A methionine on one of the target's helices offered a flexible, nonpolar side chain amid a site otherwise rich in charges. The target was a RelE/StbE family mRNA interferase toxin from a type II toxin-antitoxin system of Pseudomonadota, and the binder was a 125-residue nanobody. All structures and binding effects here were computed, and would need confirming by experiment.

Target sequence: MQEIRYTSRFKLSAGTIWSFAKKIDKLLMDAVSLLAVDEALPRSYFDHELTGEWKDFRDCHLRPDLILIYRKPDDNRLELVRLGSHSEIGF

Starting nanobody: QVQLQESGGGLVQAGGSLRLSCAASGRTDSIQIIGWFRKAPGKEREFVAAIVYILDRIYYADSVKGRFAFSRDNAKNTVYLQMNSLKPEDTAVYYCVATPFVTSELEDPTKYSYWGQGTQVTVSS

Backbone model:
């Protein structure tokens, strides 16, 4: 079980974006629970490594336009970095 | 390791109010969910309320919604349960609970790694 950390930007985005869409709460919690124990995400999430300025980060899609950016700095930590649409994250 | 210490229980008349506190100590930065369960004689442990930190969102059991208010003081690593409009049916031992895991199954007591010793709340008619 990995220690879950999250950035200030993630925390702010989660509180703002989700205030009107409670069904997304379950999507995030289910994904994080799998990531924290190194279980595979469903293929529909398109979990993949990022490149360039996002090297060492990963992207998965909780919905077609709802992206979780995360990384694992080591075997004991899961860091939630950003949460939002493509346009909000700047993709 | 996380330790949870409840306080604020007692005897109160129906319609009254109580405020429960739970002070967390130890590896409190690892907590992802913290909240309250209750156990009445002859009943199973029942979810009351919790906050899920990654969502910064408070969830309530339907039986207490509108009467109980959950809050926290991050500087003190303490959560509170303000219980208003108390009924005899609210009589139970109230447990502070926490887990370092993220789960959407908030009402499942087996998902919580840490439990306080409990504080008795008794509501008389």
């Amino acid at each position: 079980m990995q220690e879950i950390r999250y950035t200030s930007r993630f925390k702010l985005s989660a509180g703002t974006i989700w205030s009107f869409a409670k069904k997304i709460d379950k999507l995030l919690m289910d994904a994080v629970s799998l990531l924290a124990v190194d279980e595979a995400l469903p293929r529909s999430y398109f979990d993949h490594e990022l490149t360039g300025e996002w090297k060492d980060f990963r992207d998965c899609h909780l919905r077609p336009d709802l992206i979780l950016i995360y990384r694992k700095p080591d075997d004991n930590r899961l860091e939630l970095v950003r949460l939002g649409s493509h346009s909000e994250i700047g993709f | 390791q996380v330790q949870l210490q409840e306080s604020g229980g007692g005897l109160v008349q129906a319609g009254g109010s109580l405020r429960l506190s739970c002070a967390a100590s130890g590896r409190t930065d690892s907590i992802q969910i913290i909240g309250w369960f209750r156990k009445a004689p002859g009943k199973e442990r029942e979810f009351v309320a919790a906050i899920v930190y990654i969502l910064d969102r408070i969830y309530y059991a339907d039986s207490v919604k509108g009467r109980f208010a959950f809050s926290r003081d991050n500087a003190k690593n303490t959560v509170y349960l303000q219980m208003n409009s108390l009924k005899p049916e609210d009589t139970a031992v109230y447990y502070c609970v926490a887990t370092p895991f993220v789960t959407s199954e908030l009402e499942d007591p087996t998902k919580y790694s840490y439990w306080g010793q409990g504080t008795q709340v008794t509501v008389s008619s």

Numbering ran sequentially along each chain, with no antibody scheme. That methionine, target M29, was initially contacted by nanobody V52 and L55 in CDR2 and V102 and S104 in CDR3. Mutations were always in the nanobody, and each design was built on and compared with the template, the best design up to that point.

## Design 1: Q32V/L55K

Q32 in CDR1 had packed on target I4 and hydrogen-bonded to its backbone, while L55 in CDR2 had lain against target W18, D25 and M29. Set against the template, the variant was predicted to bind far more weakly.

No reliable pose emerged. Valine cannot form glutamine's side-chain hydrogen bond, and lysine brought a charge to a partly nonpolar patch, so either could have been responsible.

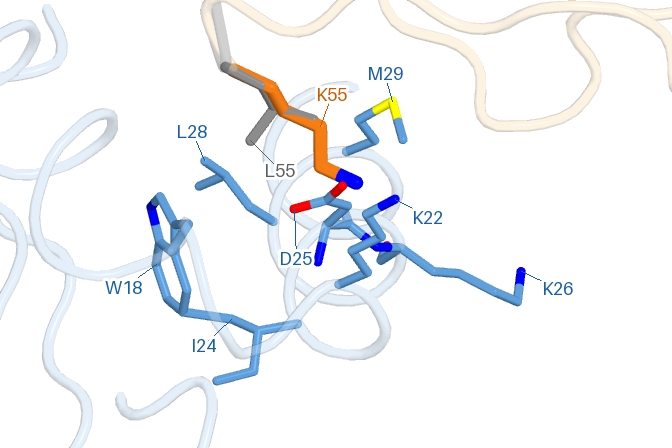
L55K laid onto the template's pose near target W18, D25 and M29, with the old side chain gray, the new one orange and target residues blue. These views use one predicted model apiece and draw its polar contacts as dashes; some don't hold up in repeat predictions, and the text doesn't count them.

## Design 2: D56E/Y59N

In CDR2, D56 had only grazed target K11, and Y59 had hydrogen-bonded to target D25. Checked in silico, the pair looked like a binding downgrade.

The complex could not be modelled with confidence. One mutation lengthened an acid and the other removed an aromatic ring, but their effects could not be separated.

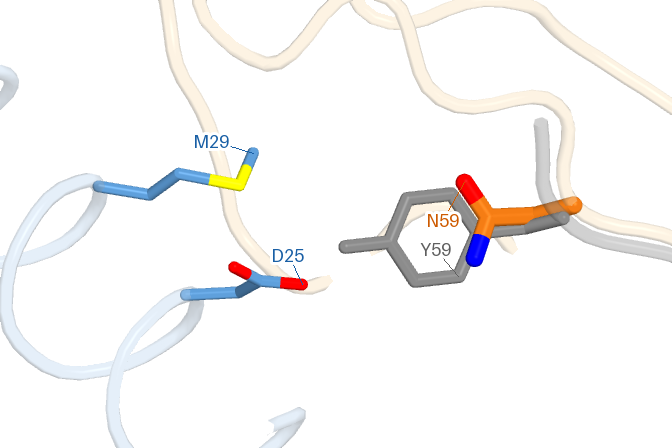
Y59N beside target D25 and M29.

## Design 3: V52Y/L55T/P100Y

V52 had packed on target M29, L55 had touched target W18, D25 and M29, and P100 in CDR3 had brushed target I4. In this variant, the predicted association was far stronger than in the template, and all three mutations were carried forward.

Y52 stayed on M29, T55 rested on target A14 and D25, and Y100 made no steady contact. Nanobody I54 gained target F10, M29 and L80 while leaving L28, and nanobody S104 left M29. A larger residue at 52 and a smaller one at 55 may have reseated CDR2 on the nonpolar surface, though this design could not credit any one mutation.

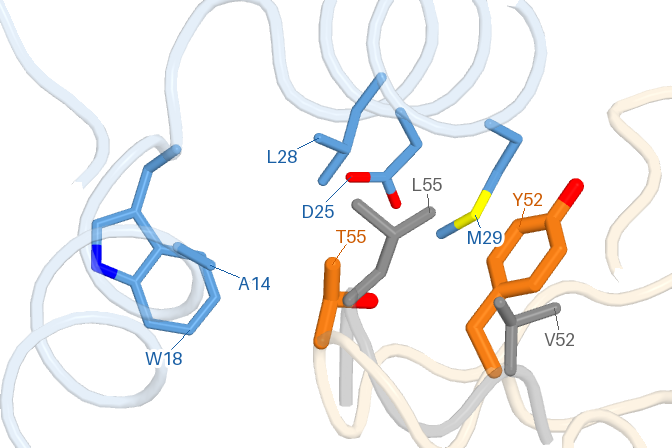
L55T and V52Y among target A14, W18, D25, L28 and M29.

## Design 4: T55S/Y59F/F101L

T55 had packed on target A14 and D25, and Y59 on target K22 and D25, hydrogen-bonding to the latter. F101 in CDR3 had covered target M1. The variant's computed binding was far inferior to the template's.

There was no trustworthy pose. The mutations removed a methyl, a hydroxyl and an aromatic ring, respectively, and the losses may have added up.

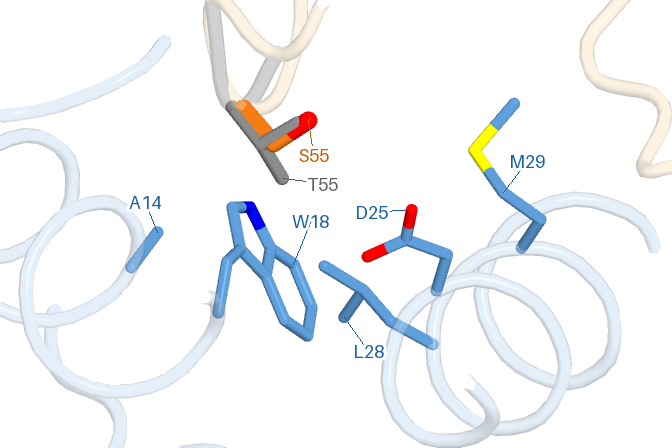
T55S near target A14, W18 and D25.

## Design 5: I54F/Y59G/S104N

I54 had nestled among target Y6, F10, M29 and L80, and Y59 had met target K22 and D25. S104 had packed on target K26 and hydrogen-bonded to target D30. In silico, this looked like a large downgrade.

The nanobody found no convincing placement. Phenylalanine may have crowded the pocket around position 54, but glycine also erased a side chain and asparagine altered a hydrogen-bonding group.

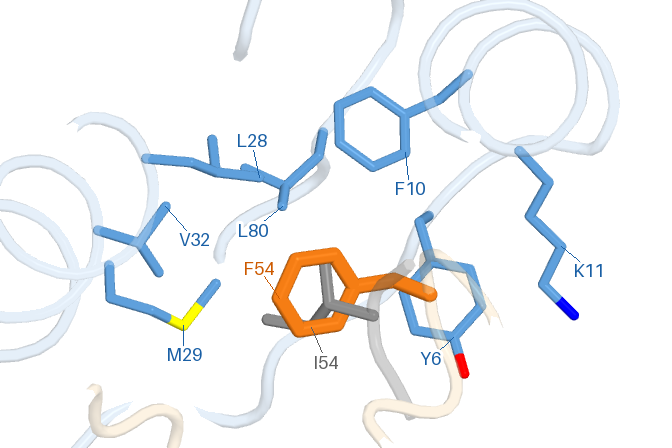
I54F among target Y6, F10, M29 and L80.

## Design 6: Y53W/F101L

Y53 in CDR2 had made a backbone hydrogen bond to target K11, and F101 had packed on target M1. The variant's hold on the target was predicted to be weaker than the template's.

W53 kept the backbone bond, but L101 scarcely reached M1. Nanobody Q32 and V102 both lost their packing on target I4, gaining a hydrogen bond to target Y6 and contact with target S33, respectively. Nanobody I54 lost target L80. Thinner nonpolar packing was a plausible cause, attributable to either mutation.

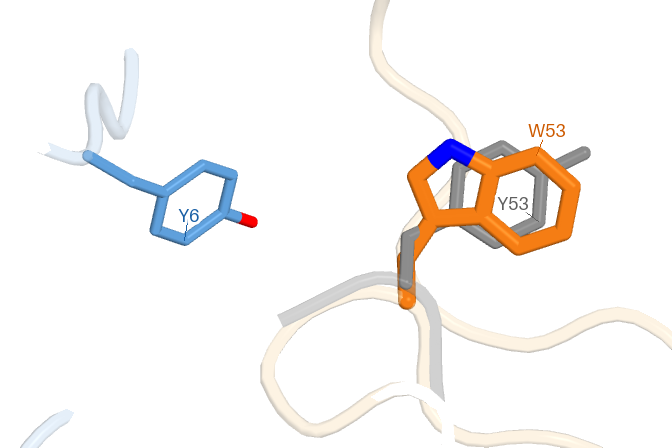
Y53W next to target Y6.

## Design 7: Y53L/D56N/V102G

Y53 had bonded to target K11 through the backbone, D56 had formed a salt bridge with the same lysine, and V102 had packed on target I4, M29 and V32. Compared with the template, predicted binding was much poorer.

No dependable pose was obtained. Stripping the side chain from position 102 probably left a gap over nonpolar target surface, although that mutation was not tested alone.

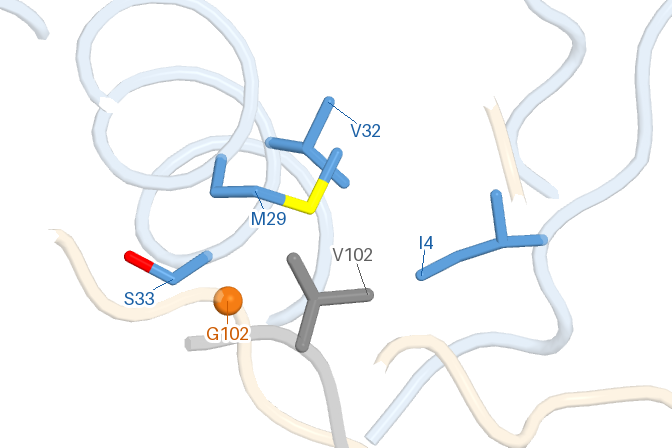
V102G opposite target I4, M29, V32 and S33.

## Design 8: Y52V

Y52 had packed on target M29, and this mutation restored the starting valine. The computational check showed a steep drop in binding.

V52 hardly touched M29. Nanobody I54 slid from M29 toward target L28 and V32, nanobody D56 lost its salt bridge with target K11, and nanobody R57 lost a hydrogen bond to the backbone of target A14. A new bond from nanobody Q32 to target Y6 did not compensate. This single mutation suggested that tyrosine both covered the methionine, a good partner for aromatic rings, and held CDR2 in position.

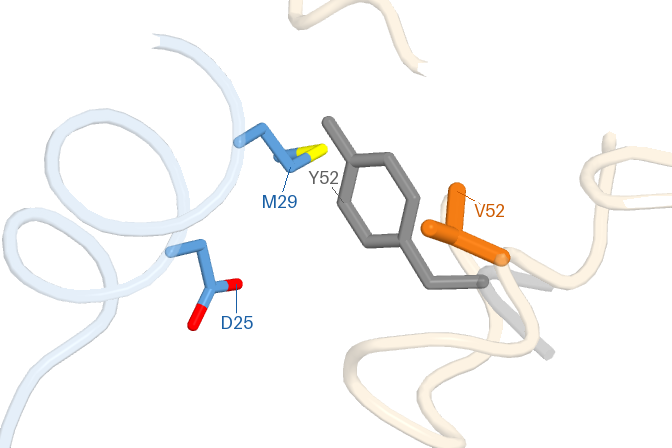
Y52V beside target D25 and M29.

## Design 9: Y53F/T55R/S104N

Y53 had made the backbone bond to target K11, T55 had sat on target A14 and D25, and S104 had contacted target K26 and D30. The modelled association was far weaker than in the template.

The pose was too uncertain to read. Arginine might have paired with D25, but was perhaps too long for the space threonine had filled. S104N, also present in design 5, was another suspect.

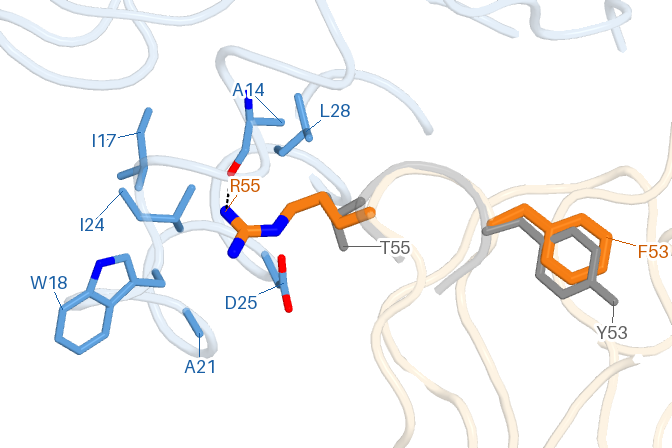
T55R and Y53F, with target A14, W18, A21 and D25.

## Design 10: Y52V/Y53K/T55F

Y52 had covered target M29, Y53 had bonded to target K11, and T55 had touched target A14 and D25. Set beside the template, the variant was computed to bind far worse.

F55 packed broadly on target W18, D25, L28 and M29, and nanobody S104 regained M29. However, V52 only skimmed M29, and K53 only skimmed target Y6. As in design 8, nanobody I54 left M29 and the salt bridge from D56 to target K11 disappeared. Y52V alone could have explained the result, and the added bulk at 55 did not rescue it.

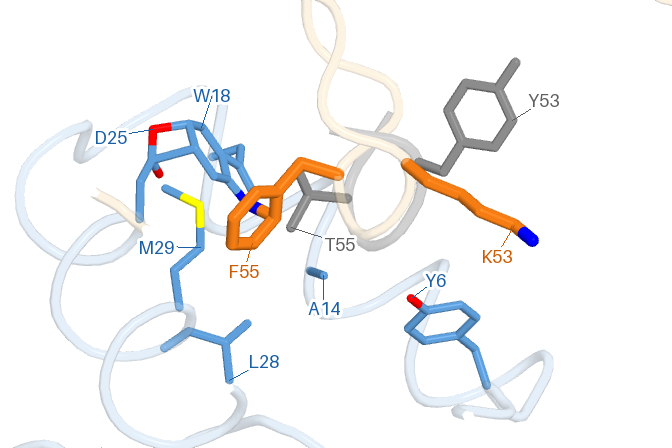
T55F and Y53K, with target Y6, W18, D25, L28 and M29.

## Design 11: F101I

F101 had rested on target M1. Checked in silico, the mutation looked like a wash, and the template was kept.

I101 still packed on M1. Nanobody T55 gained a hydrogen bond to target D25 and V102 reached target S33, with no evident benefit. The contact with M1 apparently did not need an aromatic ring.

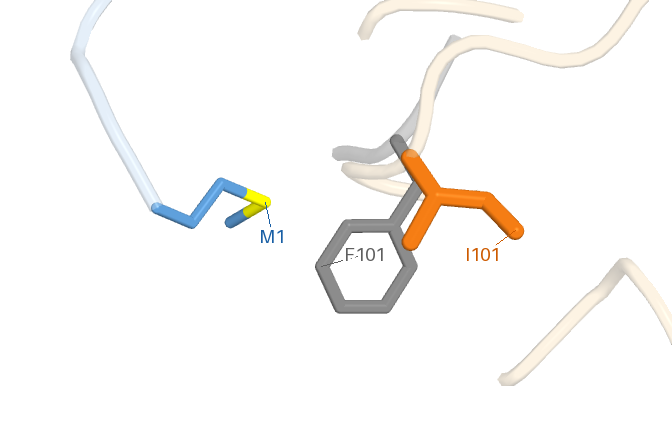
F101I against target M1.

## Design 12: Y59N/V102T

Y59 had packed on target K22 and D25 and hydrogen-bonded to D25, while V102 had covered target I4, M29 and V32. The variant was predicted to hold the target about as tightly as the template, which stayed in place.

N59 lost the hydrogen bond and barely reached K22. T102 packed on target M29, V32 and S33, and nanobody I54 lost target L80. Threonine's valine-like shape probably preserved enough packing. Y59 appeared dispensable here, so the loss in design 2 may have reflected D56E or the earlier template.

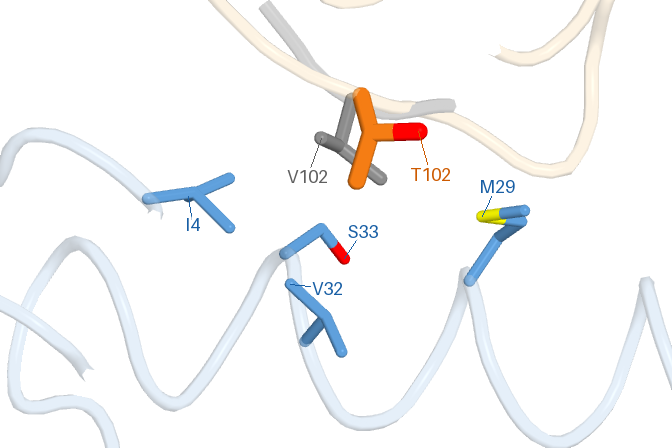
V102T facing target I4, M29, V32 and S33.

## Design 13: D56N

D56 had formed a salt bridge with target K11. Computed binding was indistinguishable from the template's, and the mutation was not adopted.

N56 made only glancing contact with K11, while nanobody Q32 gained a hydrogen bond to target Y6. The salt bridge seemed to contribute little, as is common when water competes for the charges. This shifted suspicion in design 7 toward Y53L and V102G.

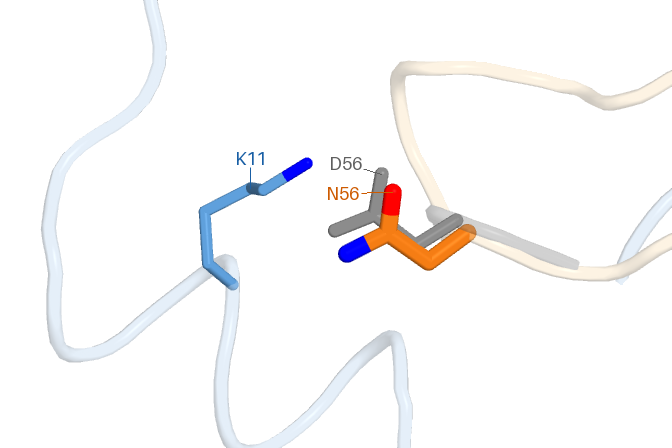
D56N near target K11.

## Design 14: Y52F/D56W

Y52 had lain on target M29, and D56 had paired with target K11. In silico, the combination looked like a severe downgrade.

No credible pose was found. Since asparagine had been tolerated at 56, lost charge was an unlikely explanation. Tryptophan's bulk or the missing hydroxyl at 52 was more plausible.

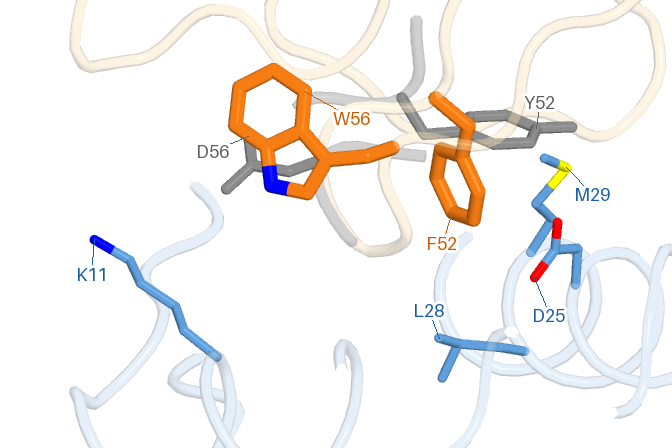
Y52F and D56W, with target K11, D25, L28 and M29.

## Design 15: I54L

I54 had occupied the pocket lined by target Y6, F10, M29 and L80. In this variant, binding was predicted to be stronger than in the template, and L54 was carried forward.

Leucine touched the same residues, and nanobody V102 added target S33. That addition had brought no gain in design 11, so the contacts did not explain the improvement. Leucine branches farther from the backbone than isoleucine and may simply have fitted better.

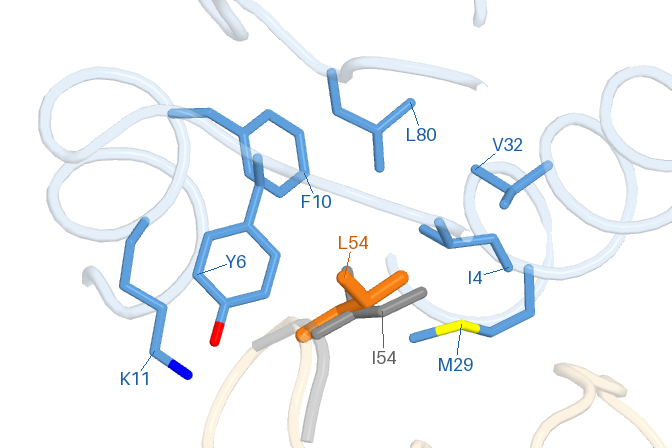
I54L among target Y6, F10, M29 and L80.

## Design 16: Y53D/F101R

Y53 had made its backbone hydrogen bond to target K11, and F101 had packed on target M1. Set against the template, the variant showed superior predicted binding, and both mutations were kept.

D53 retained the backbone bond and added a hydrogen bond to target Y6, while R101 still packed on M1. A short carboxylate is a good acceptor for a tyrosine hydroxyl, and arginine's aliphatic stem can lie along a methionine. The new bond was a plausible source of the gain, but neither mutation was isolated.

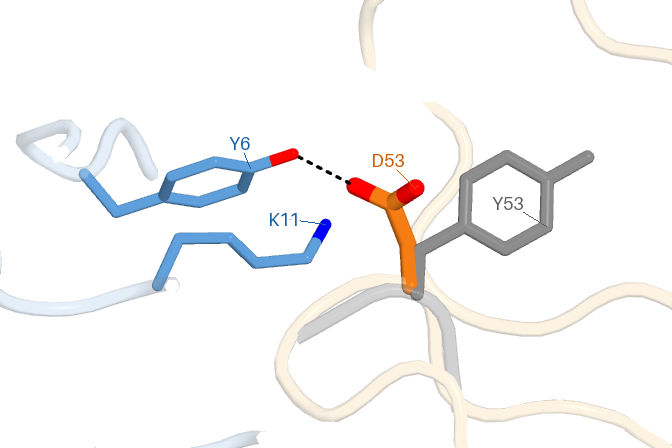
Y53D beside target Y6 and K11.

## The final design

Design 16 was the best overall, with a confidently modelled interface and far better predicted binding than the start. It carried V52Y/Y53D/I54L/L55T/P100Y/F101R.

Final nanobody: QVQLQESGGGLVQAGGSLRLSCAASGRTDSIQIIGWFRKAPGKEREFVAAIYDLTDRIYYADSVKGRFAFSRDNAKNTVYLQMNSLKPEDTAVYYCVATYRVTSELEDPTKYSYWGQGTQVTVSS

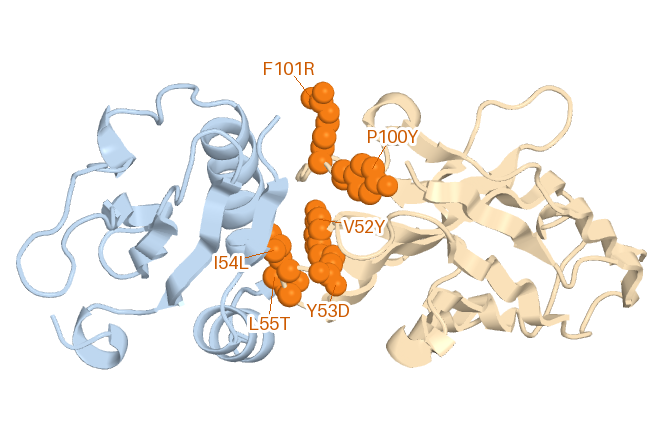
The whole final complex, with the target pale blue, the nanobody pale orange and side chains that differ from the start as orange spheres.

## What the target wanted

The predictions favored a nonpolar core around target M29. The clearest evidence was for tyrosine at nanobody position 52, covering the methionine, and leucine at 54, filling the pocket formed with target Y6, F10 and L80. A compact, branched residue at 102, valine or threonine, completed the packing toward target V32.

Around that core, the favored design had threonine at 55 against target A14 and aspartate at 53 bonded to target Y6, though both arrived with other mutations. Nanobody R57, salt-bridged to target D25, and S104, hydrogen-bonded to target D30, remained throughout the templates. There was more latitude at 101, where phenylalanine, isoleucine and arginine all packed on target M1, and asparagine was tolerated at 56 and 59.

The predictions argued most directly against shrinking position 52 to valine. Long or bulky replacements at 55 and 56, phenylalanine at 54, glycine at 102 and asparagine at 104 also looked best avoided, although each was seen only in combination.